# Shaping a minibinder against an alphaproteobacterial thioesterase

The target was a thioesterase from Alphaproteobacteria, possibly a single domain of a larger protein. The site centred on a strand running from target Val60 to Phe68, with the Arg69 and Met71 loop beyond it and Asn31 on a neighbouring helix.

Target sequence: MSENPDIADYPFQVSENVRFSETDQMGHVNNTVFGVYFEIGRSTYLSENGFYGQDQVGFVIVKTEITFRGMILWPGRVTIGTRVGRVGTSSFDMEQLLMQDDRIVGSAMSTMVVIDLETNSATPIPDAIRAVLNA

The starting binder had 86 residues: GDFFDKRKYYVVILVPRENDDDDDDDDLKKLFEDSFDNYKEVEEAFNEKFEDLYSKYLFDDDDYAVRDVLFTDEDEYEEYIKKLKK

Co-folded model of the target and the binder:
């Protein structure tokens, strides 16, 4: 039996209610909303780990790849699992899984770059942030 | 958020190959690529194209493989596209 991604391998988890306004006439969530859920997962991770408000650094995505695996239905809830992947000098990967009930409905991989807000250029990941990413 | 205020956004949409028997070894094909000057234009393009493209390629949950890829770095985008044509 092949292994499938498991939400348990994504320790940082956020849940959201599906809103009716996010659905089409058939009650399926529009695919652009998947990006919103993934962004909520990433932003909540960054916020809860204290990354926002660090002196003079910001975060930008240079790549995000979203794989759509199934439909999200209303009414219901989704769970966004987020974990850190590769950690480089100025960049790191965030890997995510999106679940509704026991179904995998999507996955994402995003490459984040830390930027110096004064120069708007990539800068090495500050030590405090790196320690959290590697924990 | 973490997408805003880049010079250009590069987008690729990948979809399952039609009659994906084994004539091609690739799992996905490029259906659409474009670039935009701001994220609002990306959202508008996704909304307009998404309704037409994704409804055609929706599958059972187990085999759903439509993929959106967004870059804000032109070199990474070009490297990604180069790999896709193989």

Its third strand paired with the target strand, its first helix lay against target Asn31 and Phe68, and its N-terminal loop reached target Ile61. All structures and binding effects described here were computed, not measured. Each variant was built on the best design so far, the template, and compared with it. Swaps always refer to binder residues.

## The N-terminal loop and the paired strand

The first variant combined Gly1→Ser and Asp61→Ser. Gly1 had only grazed target Glu39, and Asp61 had no lasting contact. Predicted affinity was essentially unchanged, so the template stayed. The pose shifted, with Ser1 brushing target Asn120, Ser61 brushing target Arg69, and binder Phe3 reaching target Val60, Val62 and Ile115. Contacts lost elsewhere may have offset these gains.

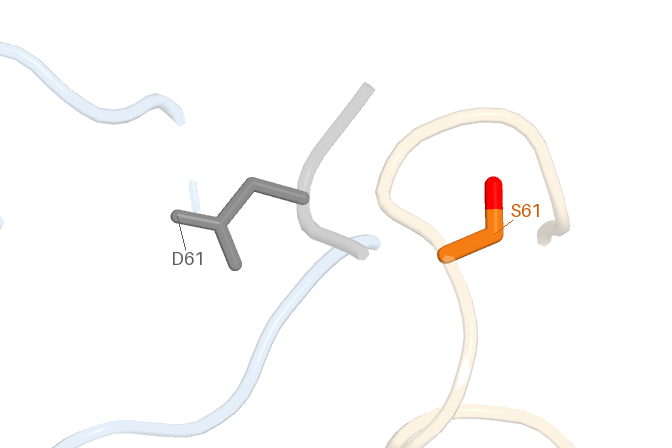
Asp61→Ser, with the old binder laid onto the new pose, the old side chain gray and the new one orange; target residues, blue in these close-ups, are too distant to be drawn here. In every panel, a dashed line is a polar contact in that particular model; only those that persist from model to model count as bonds in the text.

Asp2→Glu came with Glu76→Lys. Asp2 had formed a salt bridge with target Arg42 and a backbone hydrogen bond with target Ile61, while sitting near the like charge of target Glu39. Glu76 had skimmed target Val62 and Lys63. The pair was predicted to be harmless but no improvement, and was not kept. Neither new residue held a steady contact, which suggested that the salt bridge was dispensable, perhaps because the nearby repulsion cancelled its benefit.

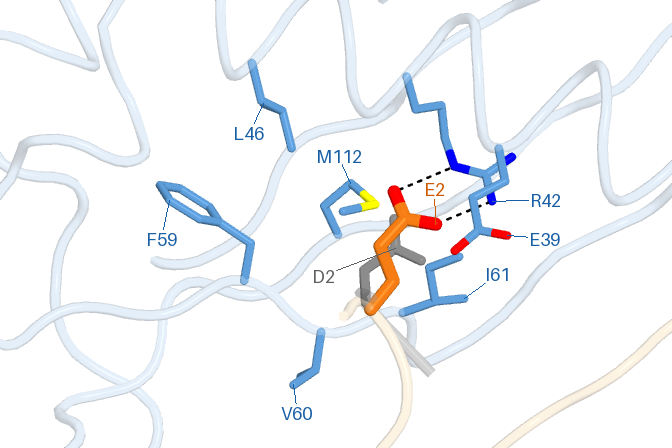
Asp2→Glu, with target residues including Glu39, Arg42 and Ile61.

Next were Phe50→Tyr and Leu70→Val. Phe50, in the first helix, had rested on target Asn31 and Phe68, while Leu70 lay against target Thr64 and hydrogen-bonded to its backbone. Predicted affinity again held level, leaving the template in place. Tyr50 touched only target Asn31, and Val70 kept the backbone bond without the side-chain packing. Neither lost contact seemed essential.

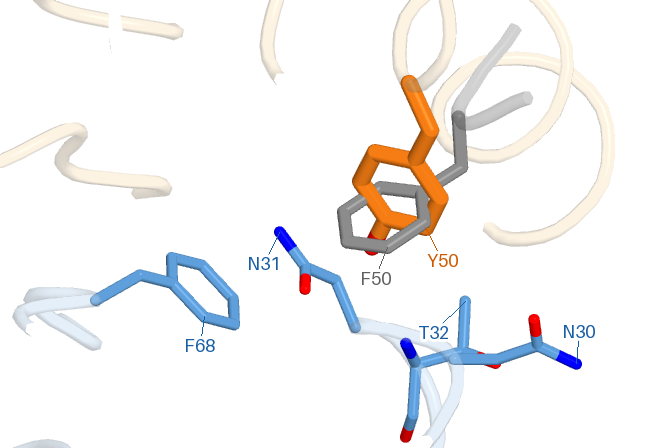
Phe50→Tyr beside target Asn30, Asn31, Thr32 and Phe68.

Asp2→Trp revisited the residue by target Arg42 and Ile61, together with Phe71→Gln, where the ring had leaned on target Lys63. Predicted affinity fell sharply, and the variant was dropped. No reliable binding pose emerged. Since position 2 had already given up its contacts without cost, the bulk of tryptophan or the loss of the ring at 71 was the likelier cause.

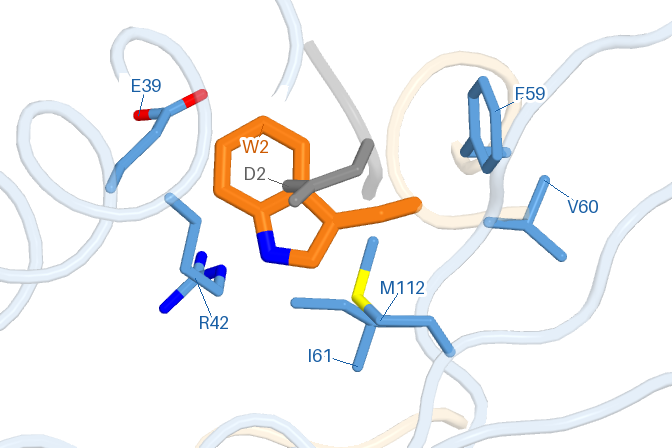
Asp2→Trp laid onto the earlier design's pose, near target Glu39, Arg42, Ile61 and Met112.

Phe3→Tyr altered a ring that had touched target Ile61, and Leu70→Val again shortened the side chain over target Thr64. This combination was predicted to strengthen binding and became the template. In a shifted pose, Tyr3 covered target Val60 as well as Ile61, and Val70 retained its backbone bond. Binder Phe46 settled against target Asn31 and Phe68, and binder Asn47 hydrogen-bonded to target Asn31. Val70 had appeared earlier without benefit, which pointed toward Tyr3, although its different partner there left the credit uncertain.

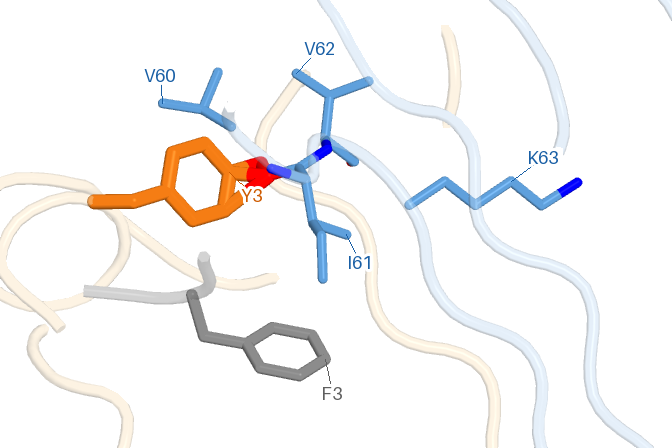
Phe3→Tyr beside target Val60, Ile61, Val62 and Lys63, with the old binder laid onto the new pose.

## The first helix and the target surface around Asn31

Phe46→Leu replaced the ring against target Asn31 and Phe68, and Val69→Gln replaced a strand residue lying on target Glu65. The swaps were expected to hurt badly and were discarded. The complex could not be placed with confidence. Leucine may have underfilled the space by the helix, or glutamine may have steadied the strand less well than valine, whose branched side chain favors that conformation.

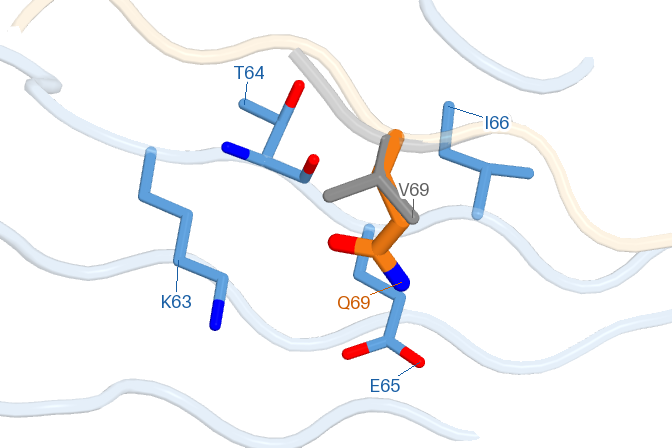
Val69→Gln laid onto the earlier design's pose, alongside target Lys63 through Ile66.

The next variant carried Tyr54→Phe, Leu58→Val and Val70→Ile. Tyr54 had contacted target His28 and Met71, Leu58 had contacted target Phe68 and Arg69, and Val70 bonded to the backbone of target Thr64. Predicted affinity fell, so none was retained. Yet Phe54 met target Asn31, Phe34, Phe68 and Met71, Val58 added target Gly70, and Ile70 packed against target Thr64. The broader packing may not have repaid the loss of hydrogen bonds from binder Asn47 to target Asn31 and binder Thr72 to target Val62.

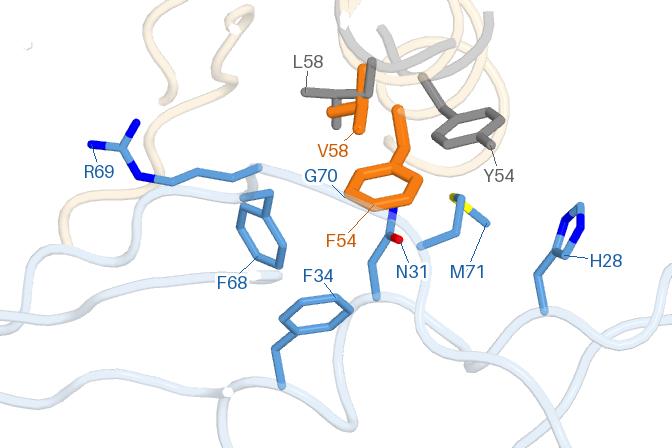
Tyr54→Phe and Leu58→Val, with target residues including His28, Asn31, Phe34, Phe68 and Met71.

Tyr54→Glu was tried with Asp61→Glu and Tyr80→Gln. Tyr54 had sat against target His28 and Met71, Asp61 had no regular partner, and Tyr80 had lightly touched target Lys63 and Glu65. Binding was predicted to weaken greatly, and the template stood. With no dependable pose, the cause was a matter of inference: a carboxylate at 54 would be poorly solvated near the target's nonpolar side chains, and losing Tyr80 could have loosened the binder's own fold.

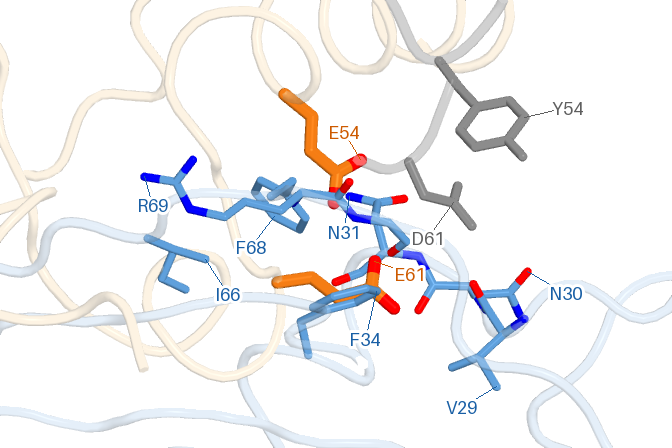
Tyr54→Glu and Asp61→Glu laid onto the earlier design's pose, near target Asn31, Phe34, Phe68 and Arg69.

## The flanking loops and the strand's side chains

Phe4→Tyr added a hydroxyl to a ring resting on target Ile61, and Asp26→Val changed a loop residue that had just reached target Met1 and Ser2. Together they were predicted to be harmful and were left behind. Tyr4 only skimmed target Phe59 and Val60, Val26 found no steady partner, and the bond from binder Asn47 to target Asn31 disappeared. The hydroxyl may have suited this greasy spot poorly, unlike at position 3.

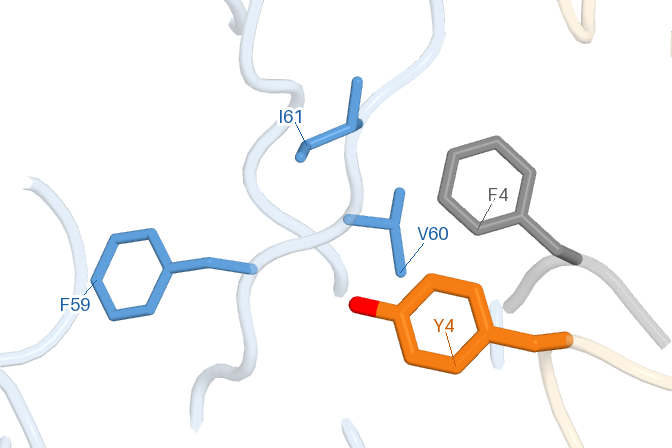
Phe4→Tyr next to target Phe59, Val60 and Ile61.

Asp61→Gln and Val70→Gln changed, respectively, a loop residue without a steady partner and the residue paired with target Thr64. Predicted affinity dropped, and the template was unchanged. Gln61 stayed unengaged, while Gln70 kept the backbone bond and packed against target Thr64. Binder Phe46 and Asn47, however, lost their hold around target Asn31, so the cost may have lain in how the helix sat.

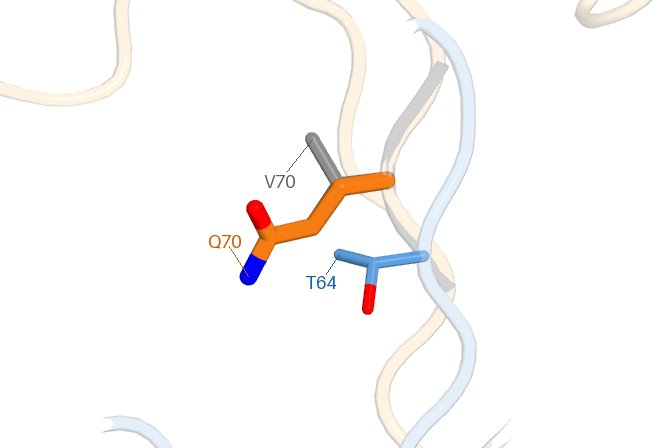
Val70→Gln beside target Thr64.

Tyr54→Leu removed the ring that met target His28 and Met71, while Tyr80→Trp enlarged one at the fringe of target Lys63 and Glu65. These swaps were expected to hurt and were not adopted. Leu54 kept only target Met71, and Trp80 remained marginal at target Lys63. Leucine probably bridged the two target loops less well, and binder Asp2 also moved near the like charge of target Glu39.

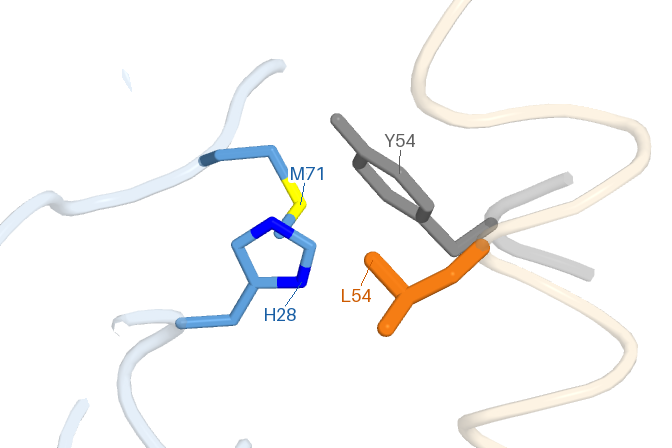
Tyr54→Leu with target His28 and Met71.

Phe46→Tyr and Phe71→Tyr each added a hydroxyl, one to the ring on target Asn31 and Phe68, the other to the ring on target Lys63. The variant was predicted to weaken binding and was set aside. Tyr71 kept its packing and gained a hydrogen bond to target Lys63. Tyr46, though, moved to target Thr32, and binder Asn47 and Phe50 lost their contacts around target Asn31. Displacement of the helix seemed the likeliest cost.

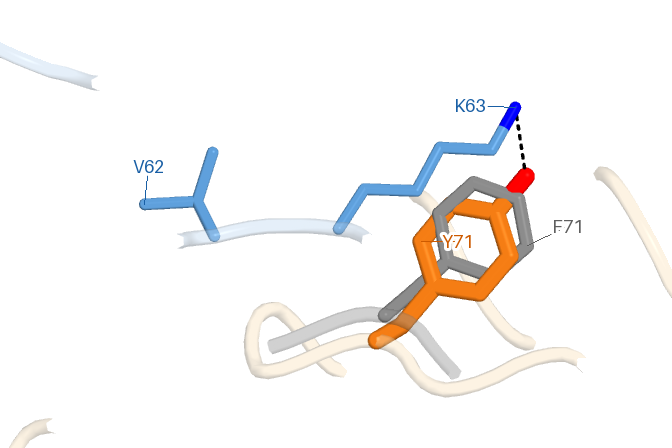
Phe71→Tyr beside target Val62 and Lys63.

Phe71→Tyr, at the ring over target Lys63, was then paired with Asp20→Leu, in a loop position with no stable contact. Predicted affinity rose, and both swaps entered the template. Tyr71 again hydrogen-bonded to target Lys63, and Leu20 lay against target Arg69. As the pose shifted, binder Asp21 formed a salt bridge with that arginine and binder Arg17 bonded to its backbone. This new anchorage apparently outweighed the contacts lost by binder Phe46 and Asn47. The result also cast suspicion on Tyr46 in the preceding variant.

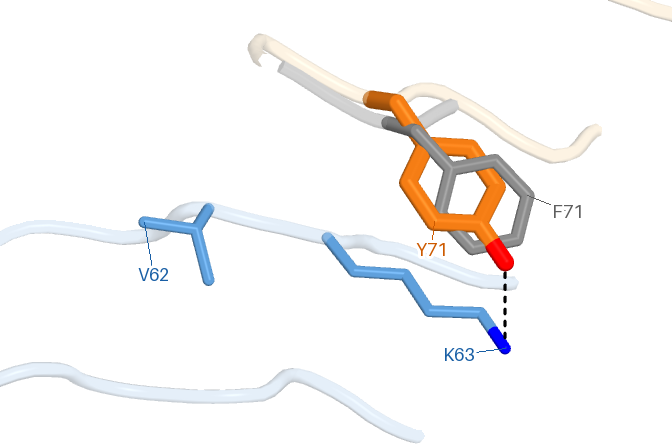
Phe71→Tyr, with target Val62 and Lys63 drawn.

## Along the strand to Arg69 and the helix face

Asp68→Phe and Thr72→Val both replaced polar side chains. Asp68 had paired with the backbone of target Ile66 and touched target Phe68, and Thr72 had paired with target Val62. The swaps were predicted to be helpful and were carried forward. Both backbone bonds survived, and Val72 added packing against target Val62. Binder Phe46 regained target Asn31 and Phe68, and binder Tyr39 bonded to the backbone of target Ile61. The new binder Phe68 showed no side-chain packing with the target, so any benefit from it was probably indirect, perhaps through a steadier strand.

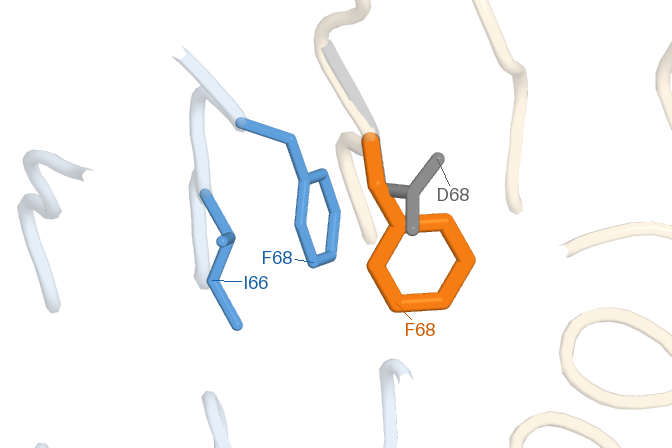
The binder's Asp68→Phe near target Ile66 and Phe68.

Asp21→Asn, Asn47→Ser and Val66→Ile followed. Asp21 had touched target Pro5 and formed the salt bridge with target Arg69. Asn47 was again hydrogen-bonded to target Asn31, and Val66 paired with the backbone of target Phe68. Predicted affinity rose, making this the template. Asn21 traded the salt bridge for a hydrogen bond to target Asn4, Ser47 bonded to both target Asn30 and Asn31, and Ile66 added side-chain packing on target Phe68. Any of these could have contributed.

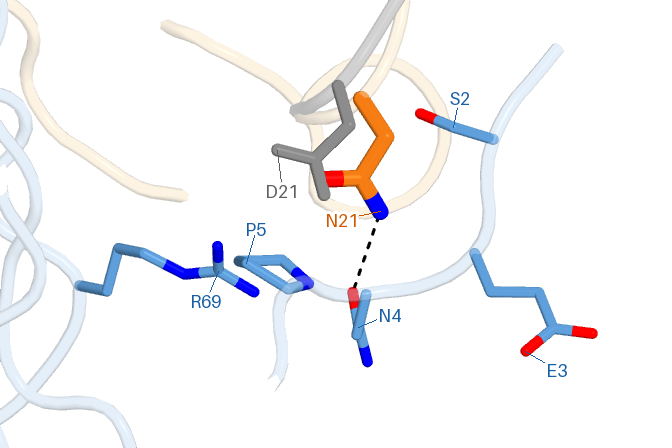
Asp21→Asn with target Ser2, Glu3, Asn4, Pro5 and Arg69.

Asn21→Leu replaced the amide bonded to target Asn4, and Arg67→Gln replaced a residue with a salt bridge to target Glu65 and a hydrogen bond to target Thr67. Binding was predicted to weaken, so the template remained. Leu21 rested on target Glu3, and Gln67 hydrogen-bonded to both of the arginine's former partners. A neutral amide may have been a poor substitute for the charge pair, although the lost bond at 21 could also have mattered.

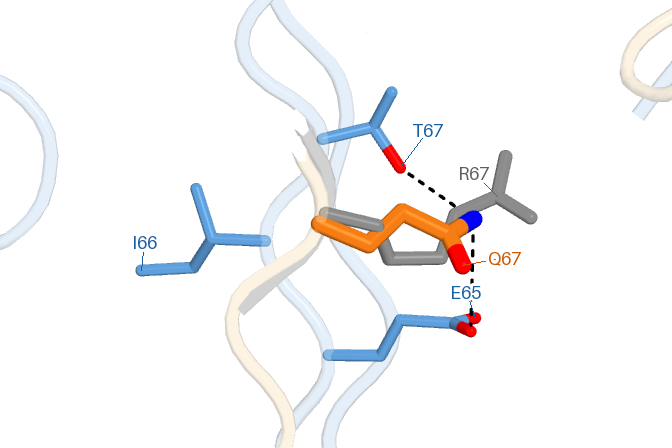
Arg67→Gln opposite target Glu65, Ile66 and Thr67.

Phe50→Ser and Tyr54→His both changed the helix face. Phe50 had covered target Asn30, Asn31 and Phe68, and Tyr54 had met target His28 and Met71. Predicted affinity hardly moved, and the template was kept. Ser50 and His54 both hydrogen-bonded to target Asn31, and His54 also packed against it and target Phe68. These contacts may have made up for the lost ring at 50 and the lost bond from binder Ser47 to target Asn31.

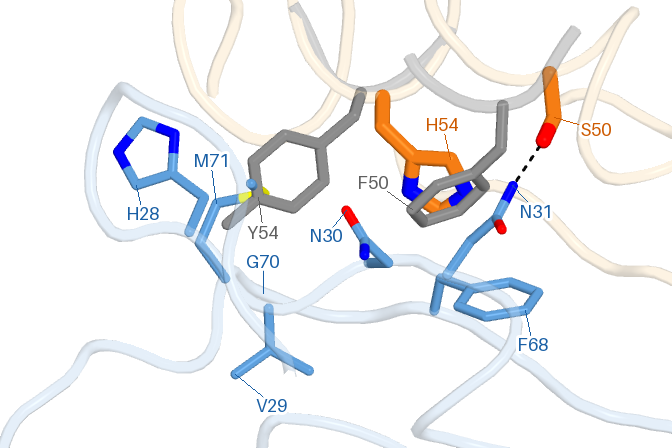
Tyr54→His and Phe50→Ser, with target residues including His28, Asn31, Phe68 and Met71.

## What this target wants from a binder

The best design was the template formed by Asp21→Asn, Asn47→Ser and Val66→Ile. It also carried Tyr3, Leu20, Phe68, Val70, Tyr71 and Val72. Its modelled interface was confident, and its predicted affinity was far above that of the starting binder.

Final sequence: GDYFDKRKYYVVILVPRENLNDDDDDDLKKLFEDSFDNYKEVEEAFSEKFEDLYSKYLFDDDDYAIRFVVYVDEDEYEEYIKKLKK

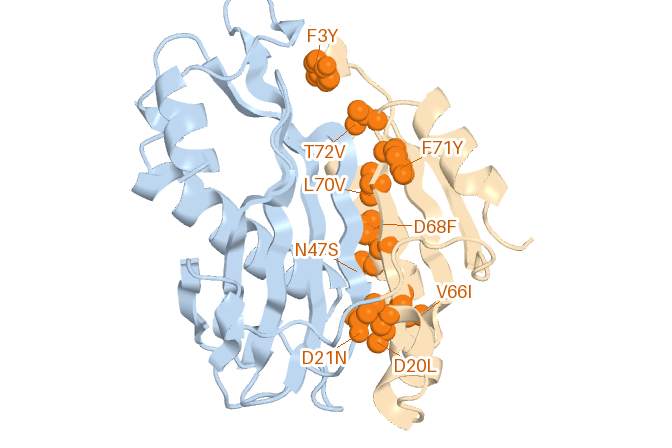
The whole final complex, with the target pale blue, the binder pale orange and side chains that differ from the start shown as orange spheres.

The predictions favored a strand whose positions 66, 68, 70 and 72 paired with the backbones of target Phe68, Ile66, Thr64 and Val62, using nonpolar, mostly branched side chains. Between them, they favored arginine at 67 for target Glu65, valine at 69, and tyrosine at 71 for target Lys63.

At one end, Tyr3 and Phe4 covered the hydrophobic patch around target Val60, with Tyr3 reaching target Val62, Val113, Ile115 and Ala122. At the other, Leu20 lay on target Arg69 beside a polar residue at 21. On the helix, the predictions favored phenylalanine at 46, a small hydrogen-bonding residue at 47 for target Asn30 and Asn31, and a ring with a polar group at 54. Position 50 was more tolerant.

The predictions argued against glutamine at 67 or 69 through 71, tryptophan at 2, tyrosine at 4, leucine or tyrosine at 46, and glutamate or a purely nonpolar residue at 54. Because swaps always came in groups, these preferences remained inferences about combinations.